Reading side-chain changes in a minibinder against ErpA

The target is the iron-sulfur cluster insertion protein ErpA from Buchnera aphidicola subsp. Acyrthosiphon pisum.

Target sequence: MENAFKSHLQFTEKAIKKIKNLIEIEKNHDLKLRIYINGGGCSGFQYQFIFDTSINEDDIIITQSEVSLIIDPISLQYLYGGQIDYLENLEGSKFIVSNPNAKNTCGCGSSFSI

Starting binder sequence: GSEEGARAFLALLKANGVVLSPEEEKELFRRRQRFIRRNAERLRALKEPAEVFFAMMFQMGDDLGSLPVVMRMSEAERERLLRDFEEKRREIQ

Modelled complex:
């Protein structure tokens, strides 16, 4: 269902490209990227990034360039106005959130699940 | 505190032209209560009233985004509404 509010989060082109690639490898176009923020971790909040096809009652779905993000309202409170990016370097690759609102914390965790 | 935040949220909606029928108000409050019950522990862990306000705003805003009155708003009107919510968040702290 279309939401009248503008996107609360945006994907970078690198993130979109990586998500499309992972969906194609899995041959499952119902996959969406779920992000979950848990407060009170070691040095602040921890991010979890999981591919998922399930949608819970309170989930918010944000779609950009045919890629969908699933996020619950509590997690979105930490992240709104931010950007989902994908980093690749010699030590590895991961999704990150950049430019979060004024409640900036260390984002140490990420995970995939298919 | 939290009751005052809920009244502020509804007042902002009215100020921005979102007028709910009594039936719509009841359904939004029911959904809000379910959300609070399901997430009680996570919501209690939020330290600032503004964090709770914004989580509630996102939950209600997703439900509101499909209402005809909100769907008819211009892009500028919707951006104004979102700015008002963010400004109110800073005031509530």
């Amino acid at each position: 269902m279309e939401n009248a509010f503008k996107s609360h989060l945006q994907f970078t082109e690198k993130a979109i490209k990586k998500i499309k690639n992972l969906i194609e490898i899995e041959k499952n176009h119902d996959l969406k990227l779920r992000i979950y923020i848990n407060g009170g971790g070691c040095s602040g909040f921890q991010y979890q990034f999981i591919f998922d096809t399930s949608i819970n009652e309170d989930d918010i779905i944000i779609t950009q360039s045919e890629v969908s993000l699933i996020i619950d309202p509590i997690s979105l409170q930490y992240l709104y106005g931010g950007q989902i990016d994908y980093l690749e370097n010699l030590e590895g690759s991961k999704f990150i959130v950049s430019n979060p609102n004024a409640k900036n914390t260390c984002g140490c965790g990420s995970s995939f699940s298919i | 505190g939290s009751e005052e935040g809920a009244r502020a949220f509804l007042a902002l909606l009215k100020a921005n032209g979102v007028v709910l029928s009594p039936e719509e108000e009841k359904e939004l409050f029911r959904r809000r209560q379910r959300f609070i019950r399901r997430n009680a522990e996570r919501l209690r862990a939020l330290k600032e009233p503004a964090e709770v306000f914004f989580a509630m705003m996102f939950q209600m805003g997703d439900d509101l985004g499909s209402l005809p009155v909100v769907m008819r708003m211009s892009e500028a009107e919707r951006e104004r509404l979102l700015r008002d919510f963010e400004e109110k968040r800073r005031e509530i702290q």

All structures and effects on binding described here are computed predictions, not laboratory measurements.

Variant 1. The starting binder, our first incumbent, receives R42H/E75D/L82H/E86V. Its R42 forms a salt bridge with target D72, hydrogen-bonds to Y36, S75 and the I37 backbone, and rests against I74. Binder L82 touches target F5 and H8, binder E86 touches target Y80, and binder E75 has no steady partner. With these changes, the predicted hold on the target loosens greatly. No reliable bound arrangement emerges. Histidine is shorter than arginine and mostly uncharged, so losing the R42 network is one plausible cause.

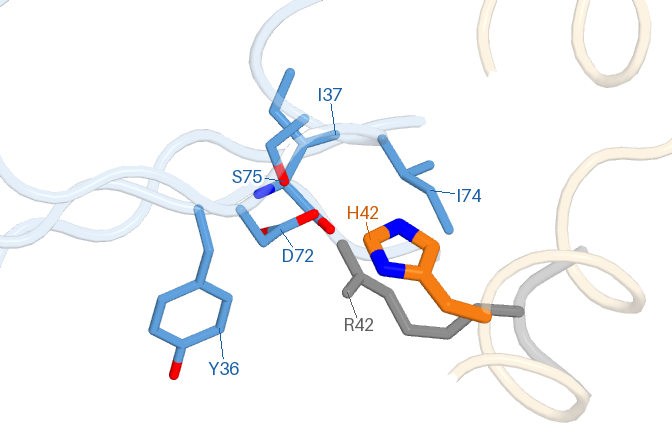
R42H with target Y36, I37, D72, I74 and S75, showing the old side chain in gray, the new in orange and target residues in blue. Here and below, any dashes link polar atoms that lie close in one sampled model; the text goes by what most predictions agree on, which may be fewer bonds.

Variant 2. F35L/F58H/R78Y alters three contacting residues. Binder F35 lies against target D58, P73 and I74; binder F58 against target H8, P73, L76, Q77 and Y80; and binder R78 against target A4. This form is predicted to perform far worse than the incumbent. Its placement is too uncertain to read contacts from, but replacing both phenylalanines probably sacrifices nonpolar packing around target P73.

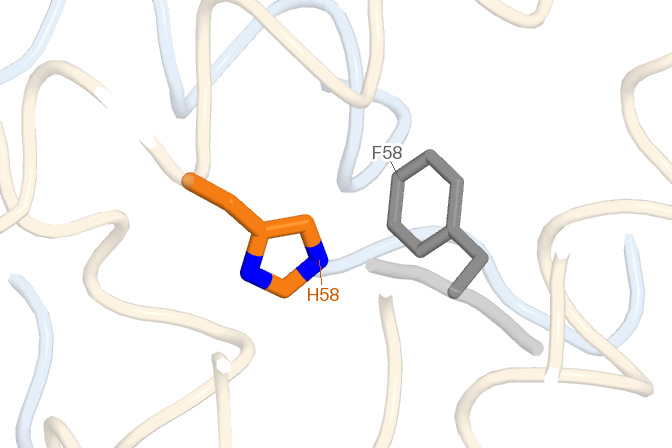
F58H, with the old binder laid onto the new pose.

Variant 3. E75Y replaces a glutamate in binder helix 5 that has no lasting contact with the target. The change seems to hurt predicted binding, though with some doubt. The tyrosine reaches target Y80, but the binder shifts, separating its F54 from target Y80 and its L82 from target F5. The new contact may not repay that rearrangement.

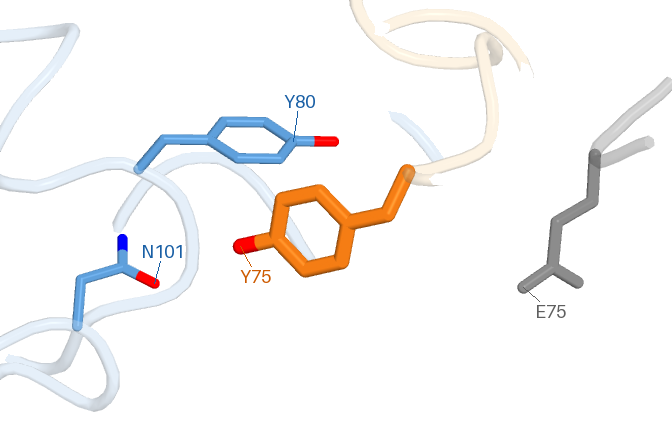
E75Y with target Y80 and N101, the old binder laid onto the new pose.

Variant 4. Q59N shortens a side chain in binder helix 3 that touches target P73. Judged against the incumbent, the variant's modelled hold is looser. Asparagine keeps that contact and adds a hydrogen bond to target D58, while binder F54 and L82 lose target Y80 and F5, respectively. A hydrogen bond must compete with water, and this one may be worth less than the lost packing.

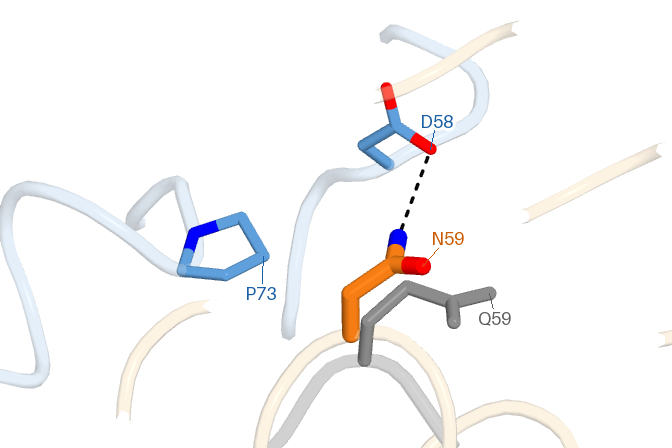
Q59N with target D58 and P73.

Variant 5. G65W puts a bulky ring in binder helix 3, where glycine only grazes target E2, N3 and A4. Grafting it onto the incumbent leaves the predicted grip essentially unchanged. Tryptophan settles against target M1 and A4, but packing on target F5 and Y80 is lost elsewhere, so gains and losses may cancel. The change is not kept.

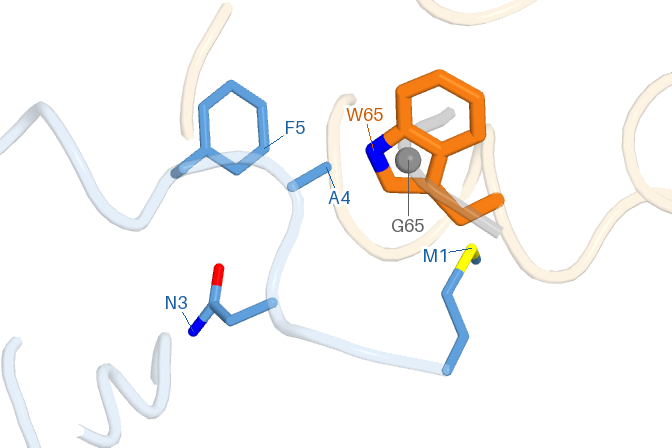
G65W with target M1, N3, A4 and F5.

Variant 6. F54L/D62N/G65Q lies wholly in binder helix 3. Binder F54 touches target Y80, binder D62 hydrogen-bonds to target N3 and touches I60, and binder G65 skims the target's N-terminus. Once these changes are introduced, the design is predicted to bind far more tightly, and it becomes the incumbent. In a shifted pose, binder N62 meets target F5 and I60 and hydrogen-bonds to the D59 backbone. Binder Q65 also reaches target F5, while binder L54 only brushes target Q77. Exchanging a negative charge for a hydrogen-bond donor near the target's acidic E57, D58 and D59 makes chemical sense, although no variant tests D62N alone.

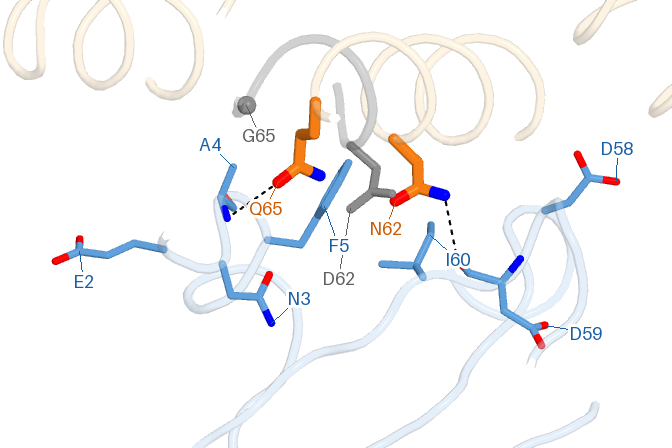
D62N/G65Q with target E2 to F5 and D58 to I60.

Variant 7. M71K replaces a methionine in binder helix 4 that has no regular target partner. With M71K, the computed hold tightens, and the change is carried forward. The lysine makes no steady contact either, so direct contacts do not explain the gain. Elsewhere, binder R31 engages target E57 and takes over from binder R38 in pairing with target D58. Extra positive charge may suit this acidic target.

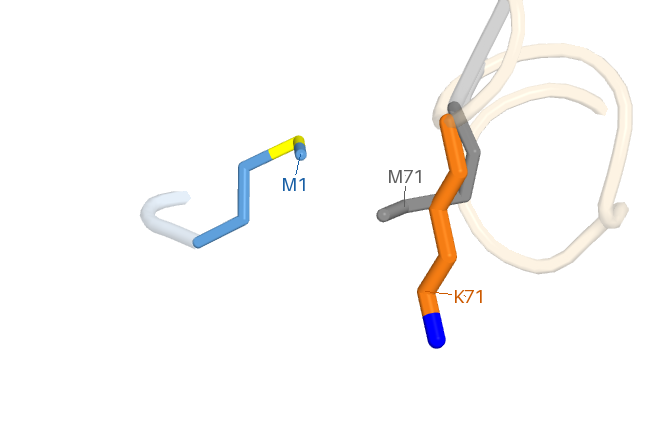
M71K with target M1.

Variant 8. G61F adds a ring in binder helix 3, where glycine scarcely reaches target F5. Against the target, this form is predicted to perform on a par with the incumbent, which stays. The ring packs against target F5, but binder R42 loses its hydrogen bonds to target Y36 and I37, perhaps offsetting the benefit.

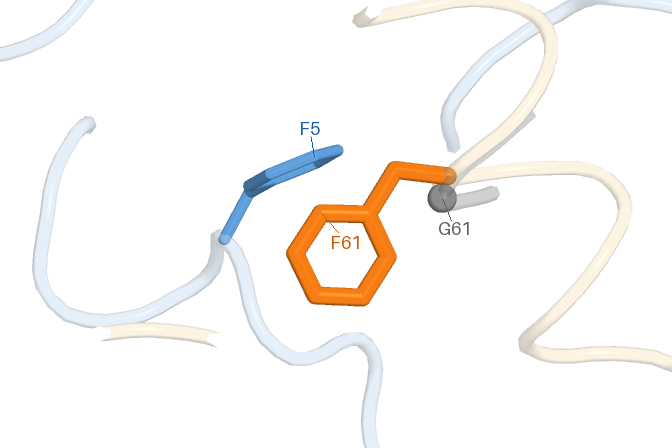
G61F with target F5.

Variant 9. Next comes L43M/F58M/R89N/Q93I. Binder L43 touches target I74, and binder F58 now sits among target F5, P73, L76, Q77 and Y80. Binder R89 leans on target Y80, and binder Q93 grazes target K103. The combination seems to hurt predicted binding badly. Binder M43 keeps target I74, and binder N89 and I93 gain partners including target H8 and A102, but binder M58 misses target P73. A flexible methionine may fill this site less well than a broad ring, though the other changes could share the blame.

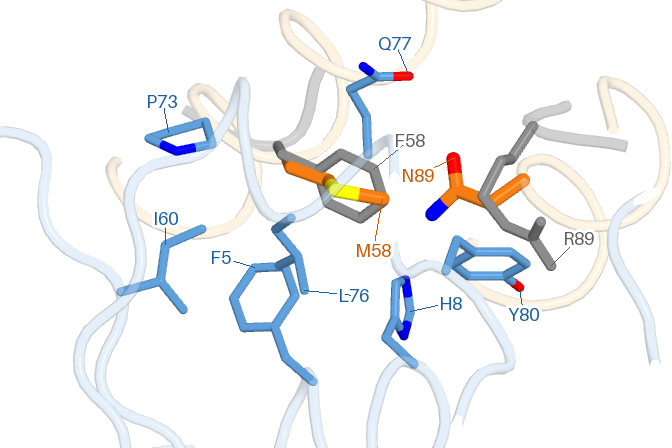
F58M/R89N with target F5, H8, I60, P73, L76, Q77 and Y80.

Variant 10. R42M/R78F/F85M/E86W changes the arginine paired with target D72, plus binder helix 5 residues that touch target M1, F5 and H8, respectively. Judged against the incumbent, the expected hold is looser. Binder M42 touches target I37 and I74 but makes none of arginine's polar bonds, and binder M85 leaves the interface. Binder F78 adds target A4, and binder W86 reaches target Q77, Y80 and N101. The added aromatic packing apparently cannot make up for the losses.

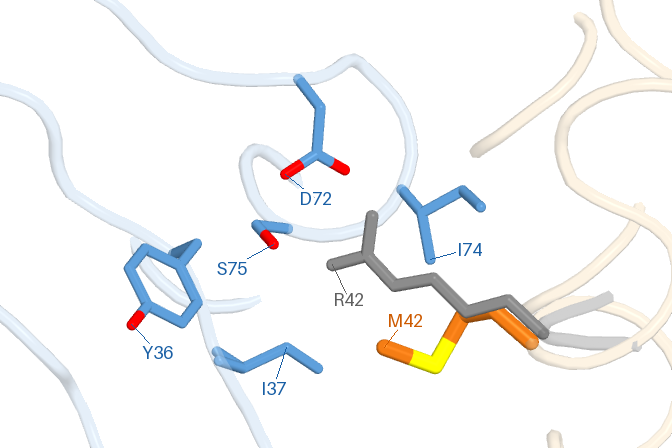
R42M with target Y36, I37, D72, I74 and S75.

Variant 11. R42W/F58M/F85Y/E86H alters the binder's link to target D72, its ring beside target P73, and its helix 5 contacts with target F5 and H8. Grafting these changes onto the incumbent greatly loosens its predicted grip. The binder cannot be placed with confidence. A reasonable inference is that disturbing binder R42 and F58 together removes two anchors at once.

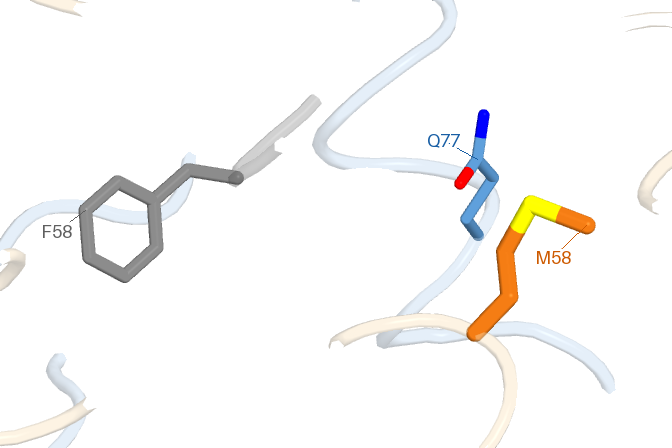
F58M with target Q77, the old binder laid onto the new pose.

Variant 12. F35V/E51S/Q65R spans the interface. Binder F35 covers target D58, P73 and I74; binder E51 touches target Q77 and Y78; and binder Q65 hydrogen-bonds to target N3 and the A4 backbone. Once these changes are introduced, predicted binding becomes much weaker. The pose moves, and binder V35 retains only target D58. Binder S51 stays beside its old partners, while binder R65 trades the hydrogen bonds for contact with target F5. Valine is probably too small to replace the ring, and the lost bonds may add to the cost.

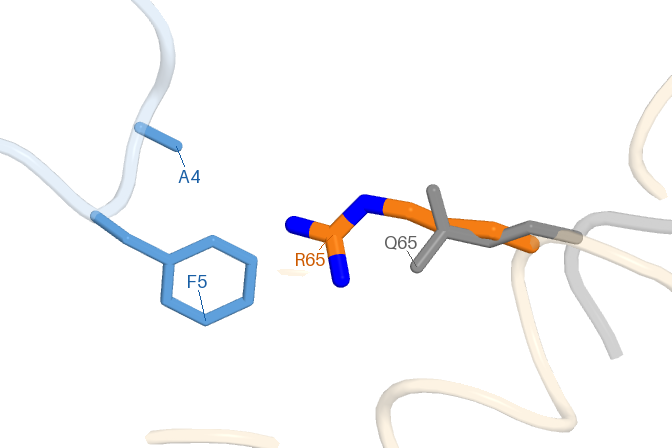
Q65R with target A4 and F5, the old binder laid onto the new pose.

Variant 13. In E48G/G61F/V70Y/E86D, the binder's loop residue E48 starts with no steady partner. Binder G61 grazes target F5, while binder V70 and E86 touch target M1 and H8, respectively. With these changes, the modelled hold tightens slightly, giving a new incumbent. Binder F61 lies against target A4 and F5, and binder Y70 keeps target M1. Binder G48 remains free, and binder D86 only skims target H8 and Y80. Fuller packing on the target's N-terminus may help, but G61F alone makes no clear difference in variant 8, so its companions probably matter.

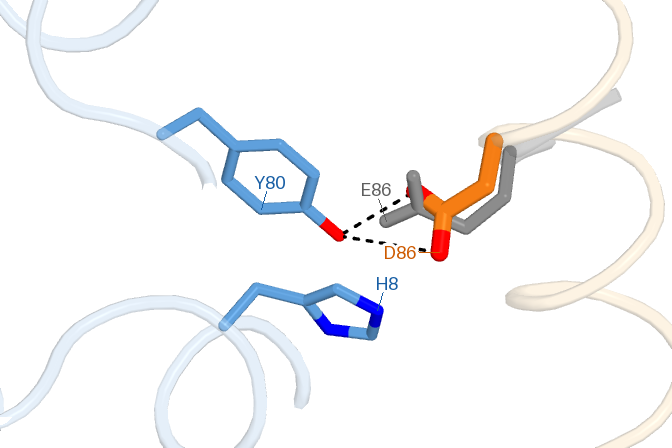
E86D with target H8 and Y80.

Variant 14. K47F replaces a binder loop lysine that hardly reaches target G41. This form is predicted to perform worse than the incumbent. The ring finds target F45, I74, Y78 and I114, yet binder R38 loses its salt bridge to target E57, and binder R42 and L46 lose packing on target Y36 and I74, respectively. Accommodating the ring may unsettle neighbours that already fit.

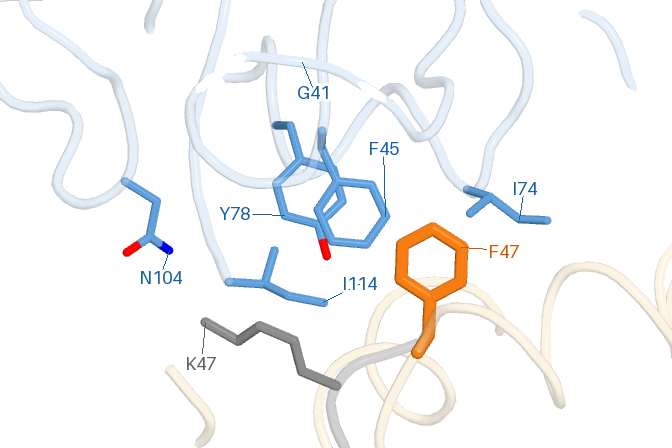
K47F with target G41, F45, I74, Y78, N104 and I114.

Variant 15. L46Y/N62I/Q65W changes a loop residue and two amides in helix 3. Binder L46 touches target I74; binder N62 hydrogen-bonds to target N3 and the D59 backbone; and binder Q65 bonds to the target's A4 backbone. The set seems to hurt computed binding severely. Binder Y46 spreads onto target G39, G40, F45 and Y78, and binder I62 and W65 both pack against target F5 and I60, but the amides' hydrogen bonds disappear. Those bonds may matter more than added bulk. Tryptophan at 65 is neutral in variant 5, but there it replaces glycine, which has no such bond to lose.

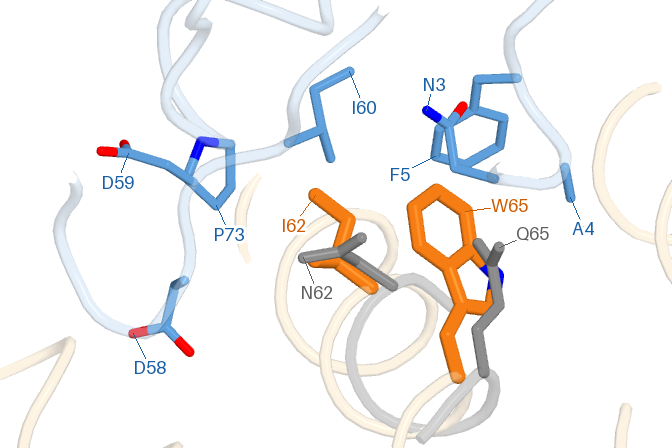
N62I/Q65W with target N3, A4, F5, D58, D59, I60 and P73.

Variant 16. L43T puts a smaller, more polar residue in binder helix 2, where leucine touches target I74. Judged against the incumbent, the predicted hold is slightly looser. Threonine only just reaches target I74, suggesting that leucine's nonpolar reach makes a modest contribution.

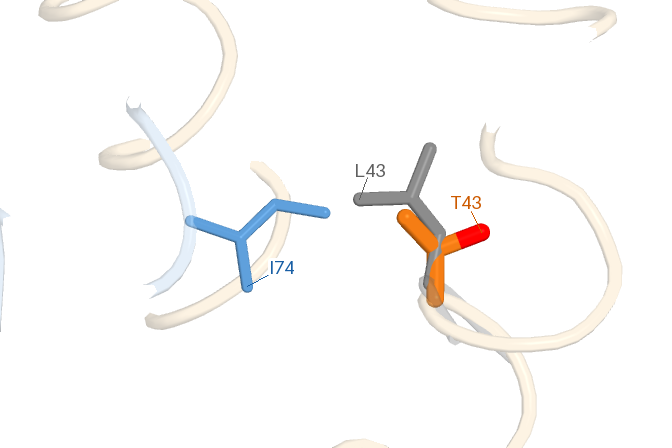
L43T with target I74.

The best design overall is variant 13, predicted to bind far better than the start. It carries E48G/F54L/G61F/D62N/G65Q/V70Y/M71K/E86D, accumulated from variants 6, 7 and 13.

Final binder sequence: GSEEGARAFLALLKANGVVLSPEEEKELFRRRQRFIRRNAERLRALKGPAEVFLAMMFQMFNDLQSLPVYKRMSEAERERLLRDFDEKRREIQ

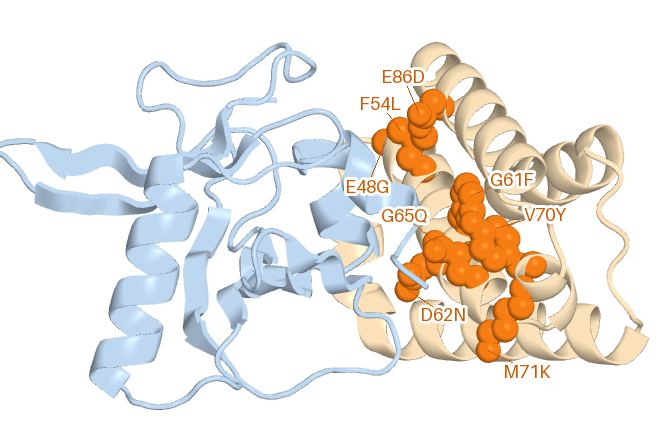
The whole final complex, with the target pale blue, the binder pale orange and side chains that differ from the start as orange spheres.

The predictions favor a binder that covers target P73 to Y80 with nonpolar side chains: phenylalanines at binder positions 35 and 58, supported by leucines at 43 and 46. Beside this patch, they favor arginine at binder 42, which links target D72, Y36 and S75. Every variant replacing binder F35, R42 or F58 fares worse, although each carries other changes too.

Near the target's acidic E57 to D59 and its N-terminus, the favored design has arginines at binder 34 and 38 and neutral, hydrogen-bonding amides at 62 and 65. Binder F61, L82 and F85 surround target F5, and lysine at binder 71 improves predicted binding for reasons that remain unclear.

The predictions argue against shrinking the central nonpolar residues, shortening binder Q59, or exchanging well-placed polar groups for hydrophobic bulk. They also discourage an added ring at binder 47, and probably at 75, where new contacts come at the expense of existing ones.